Nanobody replacements against a Chloroflexota endonuclease domain-containing protein

This site on a Chloroflexota endonuclease domain-containing protein posed a mixed chemical problem. A binder had to cover nonpolar and aromatic side chains while satisfying the backbone of a strand and the charged residues on neighboring helices. All structures and effects on binding described here were computed by a prediction model, and none was measured.

Target sequence: MGDKPNTHTDPVIYDDIKQLARHMRRNPTPAEDLIWQRIRKKQVHGFRFRRQHAIERFIVDFYCFEARLVLEIDGGIHNEPGHAANDEERQRYLESLGLHVLRFTNAQVMHKTDAVVHVIGEWLTKYGASIASQPGRK

Starting nanobody: QVQLVETGGGLVQPGGSLKLSCAASGSGLDFIQQGWYRQAPGKQRELVATMYFNGVTLSEDSVKGRFTISRDNAKNTVYLQMNSLKPEDTAVYYCNARRLAPSSSNYWGQGTQVTVSS

Computed backbone of the complex, before any changes:
């Protein structure tokens, strides 16, 4: 029985995750597409977002590196039993990287899209420029 | 560290009202997002209402018009005003808070039981 590396940056695992992220970008949910159309092409205060972006071993719904901001759309989709522990591990990992996470439900995105986009824009206005002047560290 | 303590739960008749409180204590009490979740027996935990760093609030459709989230920054306390309660609102209610950077952390309270009996 071989030793399993105690690292989450294994290049093989990372390549599999990037392939999954590409698939998800090609198959967005309606809520994901709705938000993407509002934030793509730097249209929110000049900040660039990427969708279904791999951060180490996790995929996040939307990510703005300059603002260290992650956007997550929760709910609406049936999750497999037992995934609650993975969700907390994922959340702790993102927090350990200093990433800020804004969470919205599928219903909020679909029914209150303008309010959701307003919250995102307000984050970028209030915090985004300051964070952008301090790029991520190694 | 942050501790969250919910209070205000109890037994109430249909149509009644309750006000839940979530007091935050500790250090670093600046939050990007705070919210109330609930979990009924046999069901998954669900968001009820949330408040963002800029004071914007959103409530879920299931409680629209009946529940209001608010905050008193001087007391570091978030509230959930619950009106027109129905038996299906029976659940354990949890408050949640996510801290602003540089130590973006996710905190949960212990929960408070709300029972709406008919």
């Amino acid at each position: 029985m071989g030793d399993k590396p105690n690292t989450h940056t294994d290049p093989v695992i990372y390549d599999d995750i990037k392939q999954l992220a590409r698939h998800m970008r090609r198959n967005p949910t309606p809520a994901e597409d709705l938000i993407w159309q509002r934030i793509r092409k730097k249209q929110v205060h000049g900040f660039r977002f990427r969708r279904q972006h791999a951060i180490e071993r996790f995929i996040v719904d939307f990510y703005c590196f300059e603002a260290r901001l992650v956007l997550e759309i929760d709910g609406g989709i049936h999750n497999e039993p037992g995934h609650a522990a993975n969700d907390e591990e994922r959340q702790r990992y993102l927090e350990s990287l200093g990433l800020h996470v804004l969470r919205f439900t599928n219903a909020q995105v679909m029914h209150k899209t303008d309010a959701v986009v307003h919250v995102i824009g307000e984050w970028l206005t209030k915090y985004g420029a300051s964070i952008a002047s301090q790029p991520g560290r190694k | 560290q942050v501790q969250l303590v919910e209070t205000g739960g109890g037994l109430v008749q249909p149509g009644g009202s309750l006000k839940l409180s979530c007091a935050a204590s500790g250090s670093g009490l600046d939050f990007i997002q705070q919210g109330w979740y609930r979990q009924a027996p046999g069901k998954q935990r669900e968001l009820v209402a949330t408040m963002y760093f800029n004071g914007v609030t959103l409530s879920e459709d299931s409680v629209k018009g009946r529940f209001t989230i608010s905050r008193d920054n001087a007391k570091n306390t978030v509230y959930l005003q619950m009106n027109s309660l129905k038996p299906e609102d029976t659940a354990v209610y949890y408050c949640n808070a996510r801290r602003l950077a540089p130590s973006s952390s996710n905190y949960w309270g212990q929960g408070t039981q709300v029972t709406v009996s008919s």

Numbering runs sequentially along each chain rather than by an antibody scheme. Replacements were always in the nanobody, and each mutant was built on and compared with the parent, the best design up to that point.

1. S104T/N106V, in CDR3, was expected to bind about as well as the parent and was not kept. Both original residues only grazed the target. T104 hydrogen-bonded to the backbone of target E95 and L99, and V106 packed against target Q91 and E95, but these additions brought no net predicted gain.

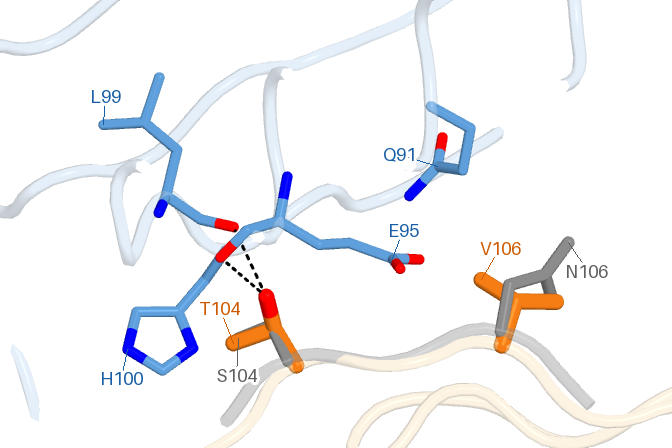
S104T/N106V near target Q91, E95, L99 and H100, with old side chains gray, new ones orange and target residues blue. Dashes in these pictures mark polar contacts in a single prediction; the discussion ignores those that don't recur across predictions.

2. I32D/Y52N/S105R was expected to be a much weaker binder, with no reliable pose. In the parent, I32 (CDR1) lay against target L102 and W123, and Y52 (CDR2) covered target L102, F104 and V119. Small polar residues probably suited this greasy surface poorly, although the CDR3 replacement may also have contributed.

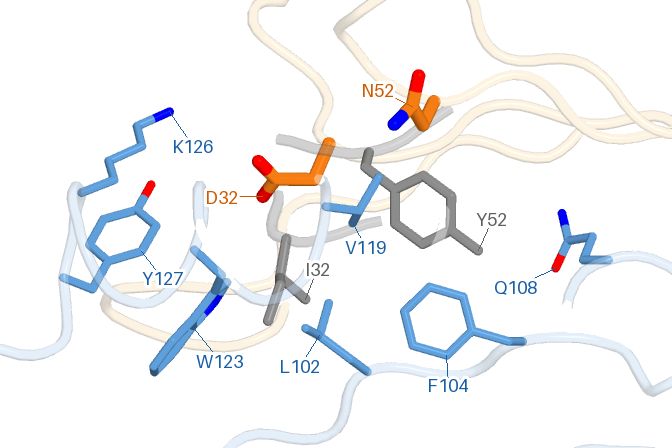
I32D and Y52N near target L102, F104, V119 and W123.

3. The CDR2 mutant T50S/Y52D/N54P was also expected to bind far more weakly, and it could not be placed with confidence. D52 exchanged a ring on a nonpolar patch for a charge. Proline may also have strained the loop where N54 had rested against target E122.

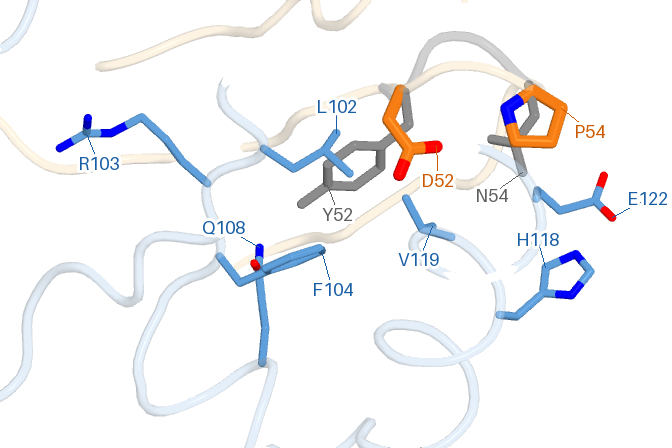
Y52D and N54P, laid onto the parent's pose, near target L102, F104, V119 and E122.

4. For Y52L/N54D, the expectation was a much weaker binder. No trustworthy pose emerged. Leucine kept position 52 nonpolar but lacked the flat ring, while D54 would have put a negative charge beside target E122. Either could have been responsible.

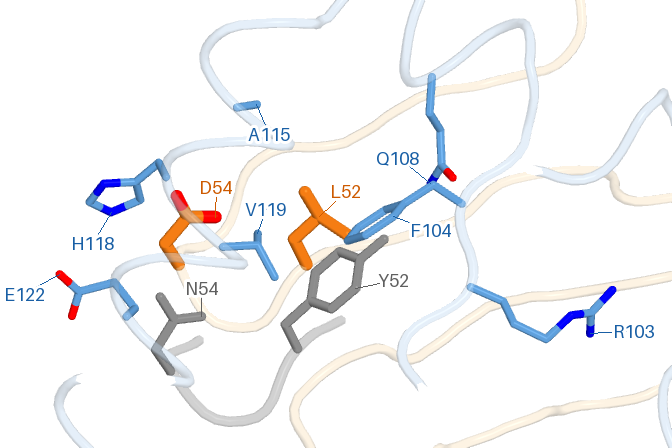
Y52L/N54D near target F104, V119 and E122.

5. Q33S/A101S was expected to be a far weaker binder and gave no dependable pose. Q33 (CDR1) had packed against target R103 and hydrogen-bonded to its backbone, which serine was probably too short to reach. A101 (CDR3) had contacted target H100, so its replacement may have mattered too.

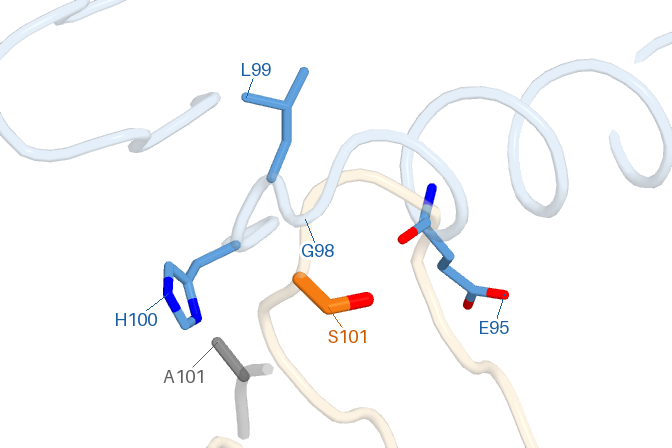
A101S, laid onto the parent's pose, near target G98, L99 and H100.

6. Y52F/S104R was expected to be a stronger binder and became the parent. F52 still covered target L102, F104 and V119 but gave up tyrosine's hydrogen bond to the target R103 backbone, which suggested that the ring mattered more than the hydroxyl. R104 sat near the like-charged target R92, and binder R98 gained a hydrogen bond to target Q91. Neither replacement could be credited alone.

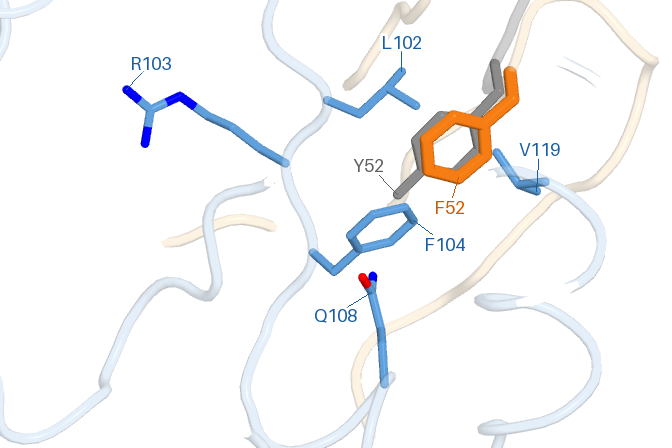
Y52F near target L102, R103, F104 and V119.

7. A stronger binder was expected from S103G/S105A, in CDR3, and both replacements were carried forward. Position 103 hardly touched target E95 before or after. A105 kept the packing and backbone hydrogen bond with E95 but lost serine's side-chain bond, and the bond from binder R98 to target Q91 disappeared. The contacts did not explain the gain.

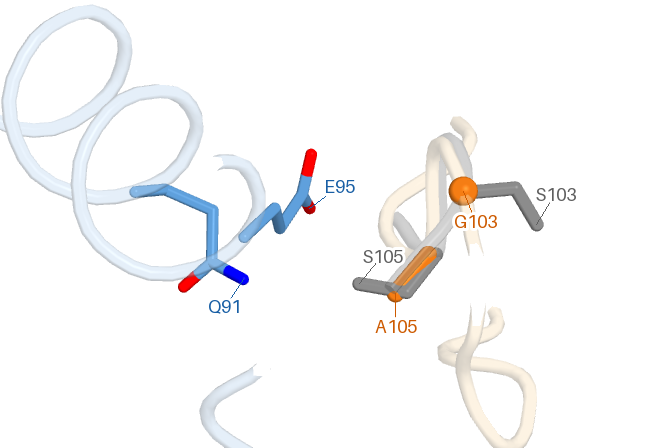
S103G/S105A near target Q91 and E95.

8. G28N/L100Y/P102R was expected to be a stronger binder and took over as parent. L100 (CDR3) had touched target H100 and Y127, whereas the larger Y100 also reached target W123 and I131, a plausible fit for this aromatic patch. Positions 28 and 102 made no lasting contact before or after. Binder D30, R98 and W108 gained hydrogen bonds to target Y127, the V101 backbone and E88, respectively. The three replacements were not separated.

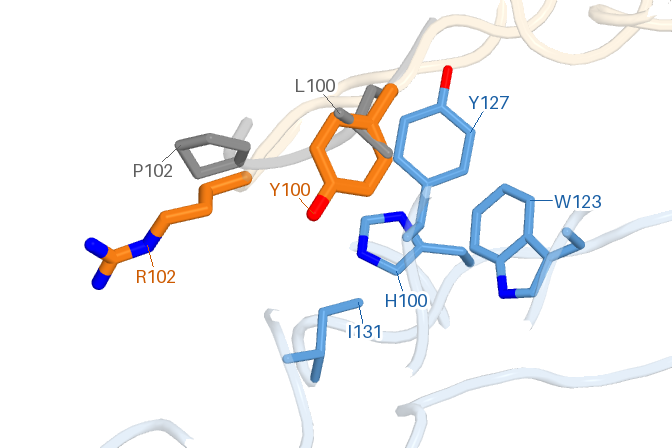
L100Y and P102R, with target H100, W123, Y127 and I131.

9. F52Y/Y100V was expected to be a much weaker binder. Y52 kept its packing and restored the hydrogen bond to the target R103 backbone. V100, however, touched only target Y127, leaving H100, W123 and I131, and binder I32 lost Y127. The shrunken side chain at 100 seemed the likelier cause.

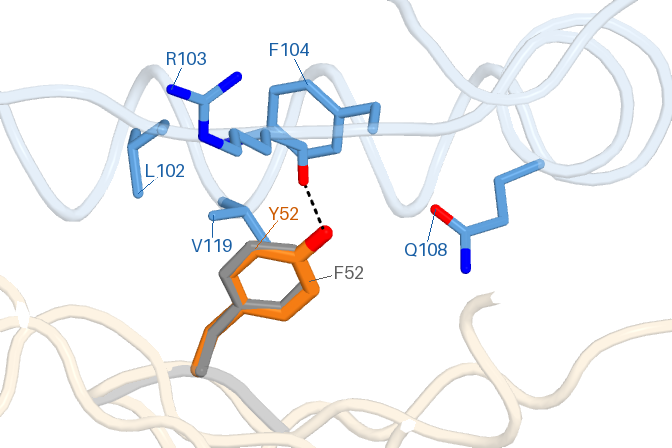
F52Y beside target L102, R103, F104 and V119.

10. With D30Y/F52Y, a weaker binder was expected. Y30 (CDR1) kept aspartate's hydrogen bond to target Y127, packed against that ring and added a bond to target K126. Y52 bonded to the target R103 backbone but left L102, and binder I32 again lost target Y127. The new polar contacts may not have repaid the lost nonpolar packing.

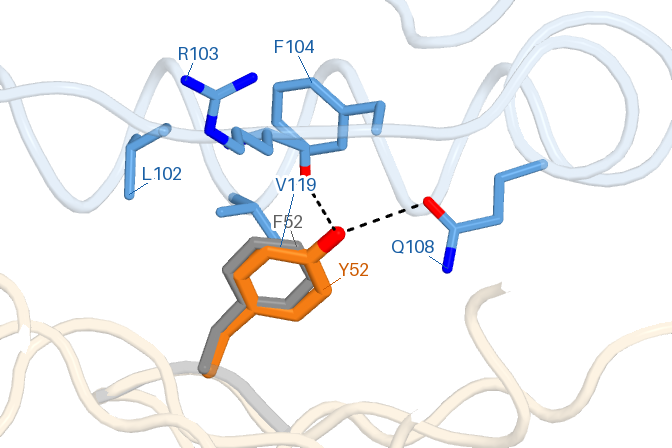
F52Y with target L102, R103, F104 and V119.

11. F52W/R98S/Y100E was expected to bind much more weakly than the parent. The bulkier W52 traded target L102 for Q108. S98 (CDR3) lost arginine's hold on target V101 and R103. E100 hydrogen-bonded to target H100 but no longer covered W123 or I131. Each loss could have contributed.

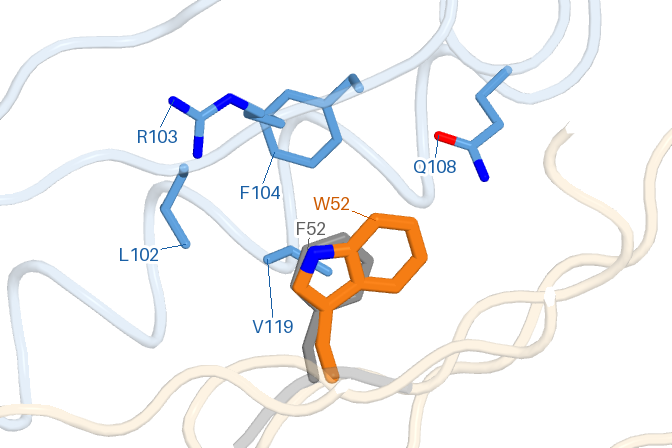
F52W near target L102, F104, Q108 and V119.

12. Q33M/N54G/A101D was expected to be a far weaker binder. M33 lay against target F104, but its side chain could not replace glutamine's hydrogen bond to the target R103 backbone. G54 and D101 lost their predecessors' light contacts. The pose shifted, moving binder F52 off target L102 and F104 and toward Q108 and K112.

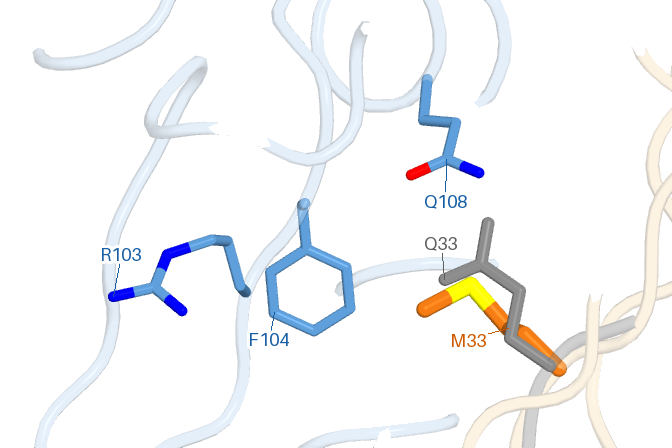
Q33M near target R103, F104 and Q108, with the parent laid onto the mutant's pose.

13. For F53W/A101P, a much weaker binder was expected, and no credible pose was found. F53 (CDR2) had nestled against target E122, W123, K126 and Y127 along a helix. Tryptophan may have been too large there, or proline may have distorted CDR3.

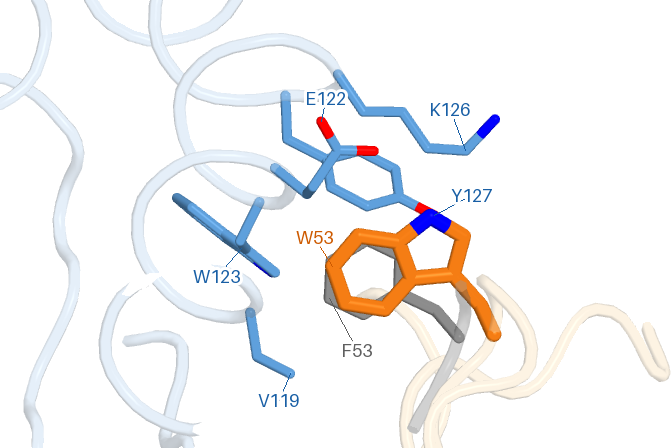
F53W near target E122, W123, K126 and Y127.

14. T50M/N54I was expected to be a far weaker binder. M50, like threonine, only brushed target Q108. I54 packed against target H118, V119 and E122, which asparagine had merely skimmed, but binder F52 lost target L102 and binder F53 lost target Y127. The added bulk may have unseated both rings.

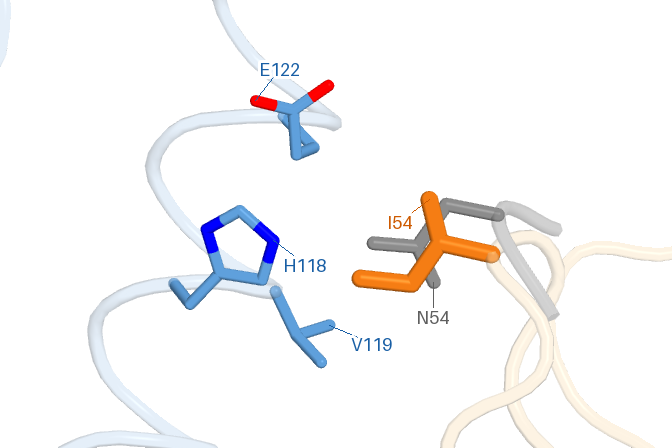
N54I near target H118, V119 and E122.

15. N54R/Y100F was expected to bind far more weakly. R54 formed a salt bridge with target E122, and F100 retained tyrosine's packing partners. Binder F53 lost target Y127, but the contacts did not clearly account for so large a drop, and the missing hydroxyl at 100 could not be cleared of blame.

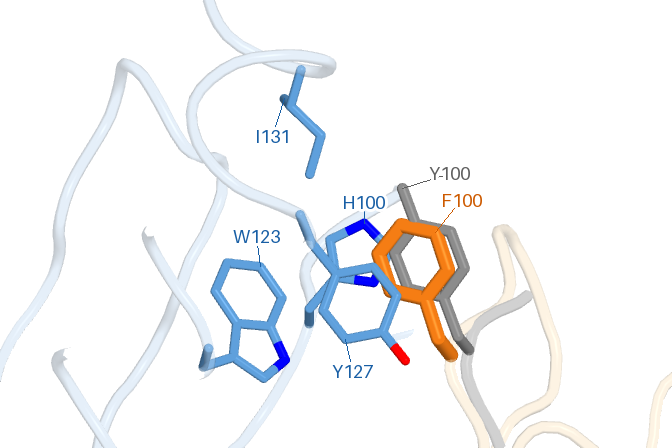
Y100F near target H100, W123, Y127 and I131.

16. F52Y/L58F was expected to be about as strong a binder as the parent, which was retained. Y52 regained its bond to the target R103 backbone, and F58 (CDR2) extended leucine's contact with target Q108 and K112 to A115 and V116. Lost packing, of framework L47 and E60 on target T105 and of binder F53 on target Y127, may have offset this.

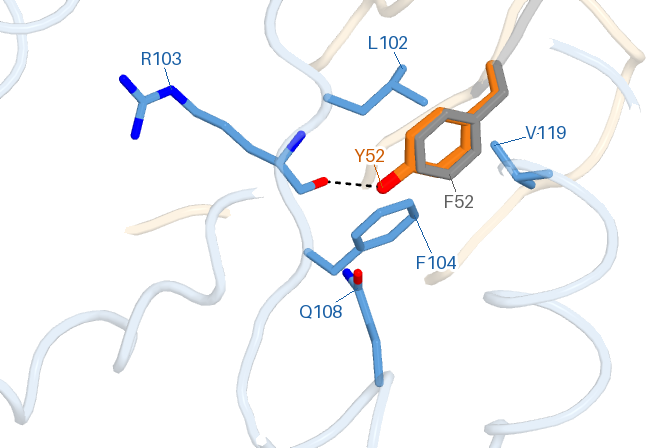
F52Y among target L102, R103, F104 and V119.

17. A much weaker binder was expected from F53Y/N54L, whose pose was unreliable. Y53 added a hydroxyl to a ring closely surrounded by the target helix, and L54 put a nonpolar side chain beside target E122. Their effects could not be told apart.

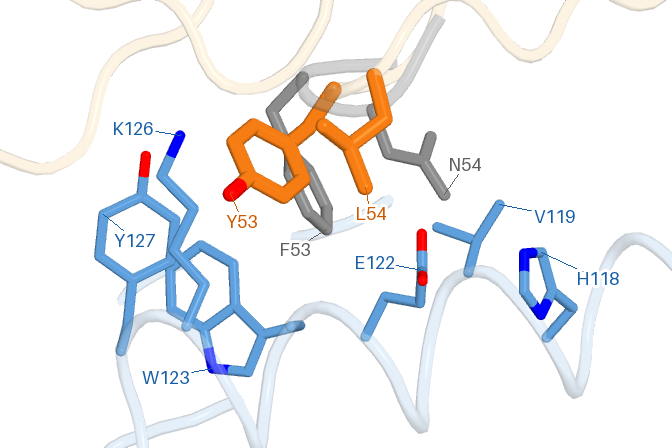
F53Y/N54L, laid onto the parent's pose, near target E122, W123, K126 and Y127.

18. F53I/G103S was expected to be a far weaker binder and likewise lacked a convincing pose. Serine at 103 had been tolerated in earlier parents, so suspicion fell mainly on I53, whose branched side chain probably could not match the ring's fit against target W123 and Y127.

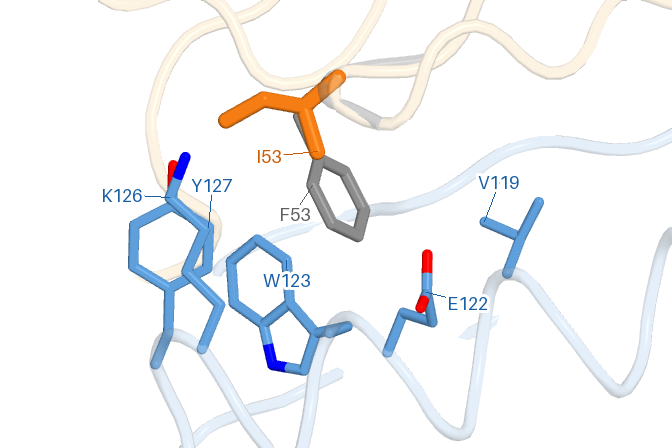
F53I, laid onto the parent's pose, near target E122, W123, K126 and Y127.

The best design was mutant 8, carrying G28N/Y52F/L100Y/P102R/S103G/S104R/S105A. It had a confidently modelled interface and was expected to be a much stronger binder than the starting nanobody.

Final nanobody: QVQLVETGGGLVQPGGSLKLSCAASGSNLDFIQQGWYRQAPGKQRELVATMFFNGVTLSEDSVKGRFTISRDNAKNTVYLQMNSLKPEDTAVYYCNARRYARGRANYWGQGTQVTVSS

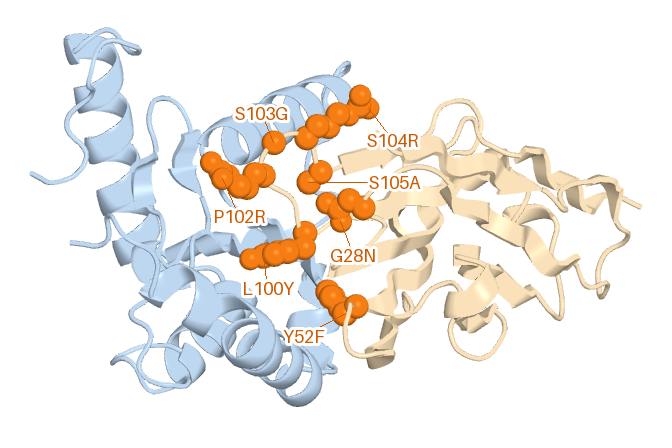
The final complex, with the target pale blue, the nanobody pale orange and side chains that differ from the start as orange spheres.

For this target, the predictions favored three aromatic side chains on the binder: F52 over target L102, F104 and V119, F53 against the helix from E122 to Y127, and Y100 across target H100, W123, Y127 and I131. Tyrosine was also workable at 52. Around these rings, they favored long polar residues, Q33 and R98, bonding to the target strand's backbone. Binder D30 and I32 held target Y127, framework E60 and D61 bonded to target T105, Q108 and H111, and the CDR3 backbone at 105 and 106 met target E95.

The predictions disfavored small or charged residues in place of the rings, and tryptophan at 52. Every mutant that replaced Q33, F53, N54 or A101 was expected to be a much weaker binder, though none of these positions was changed alone. Extra hydrogen bonds or salt bridges brought no predicted gain where the existing nonpolar packing was disturbed.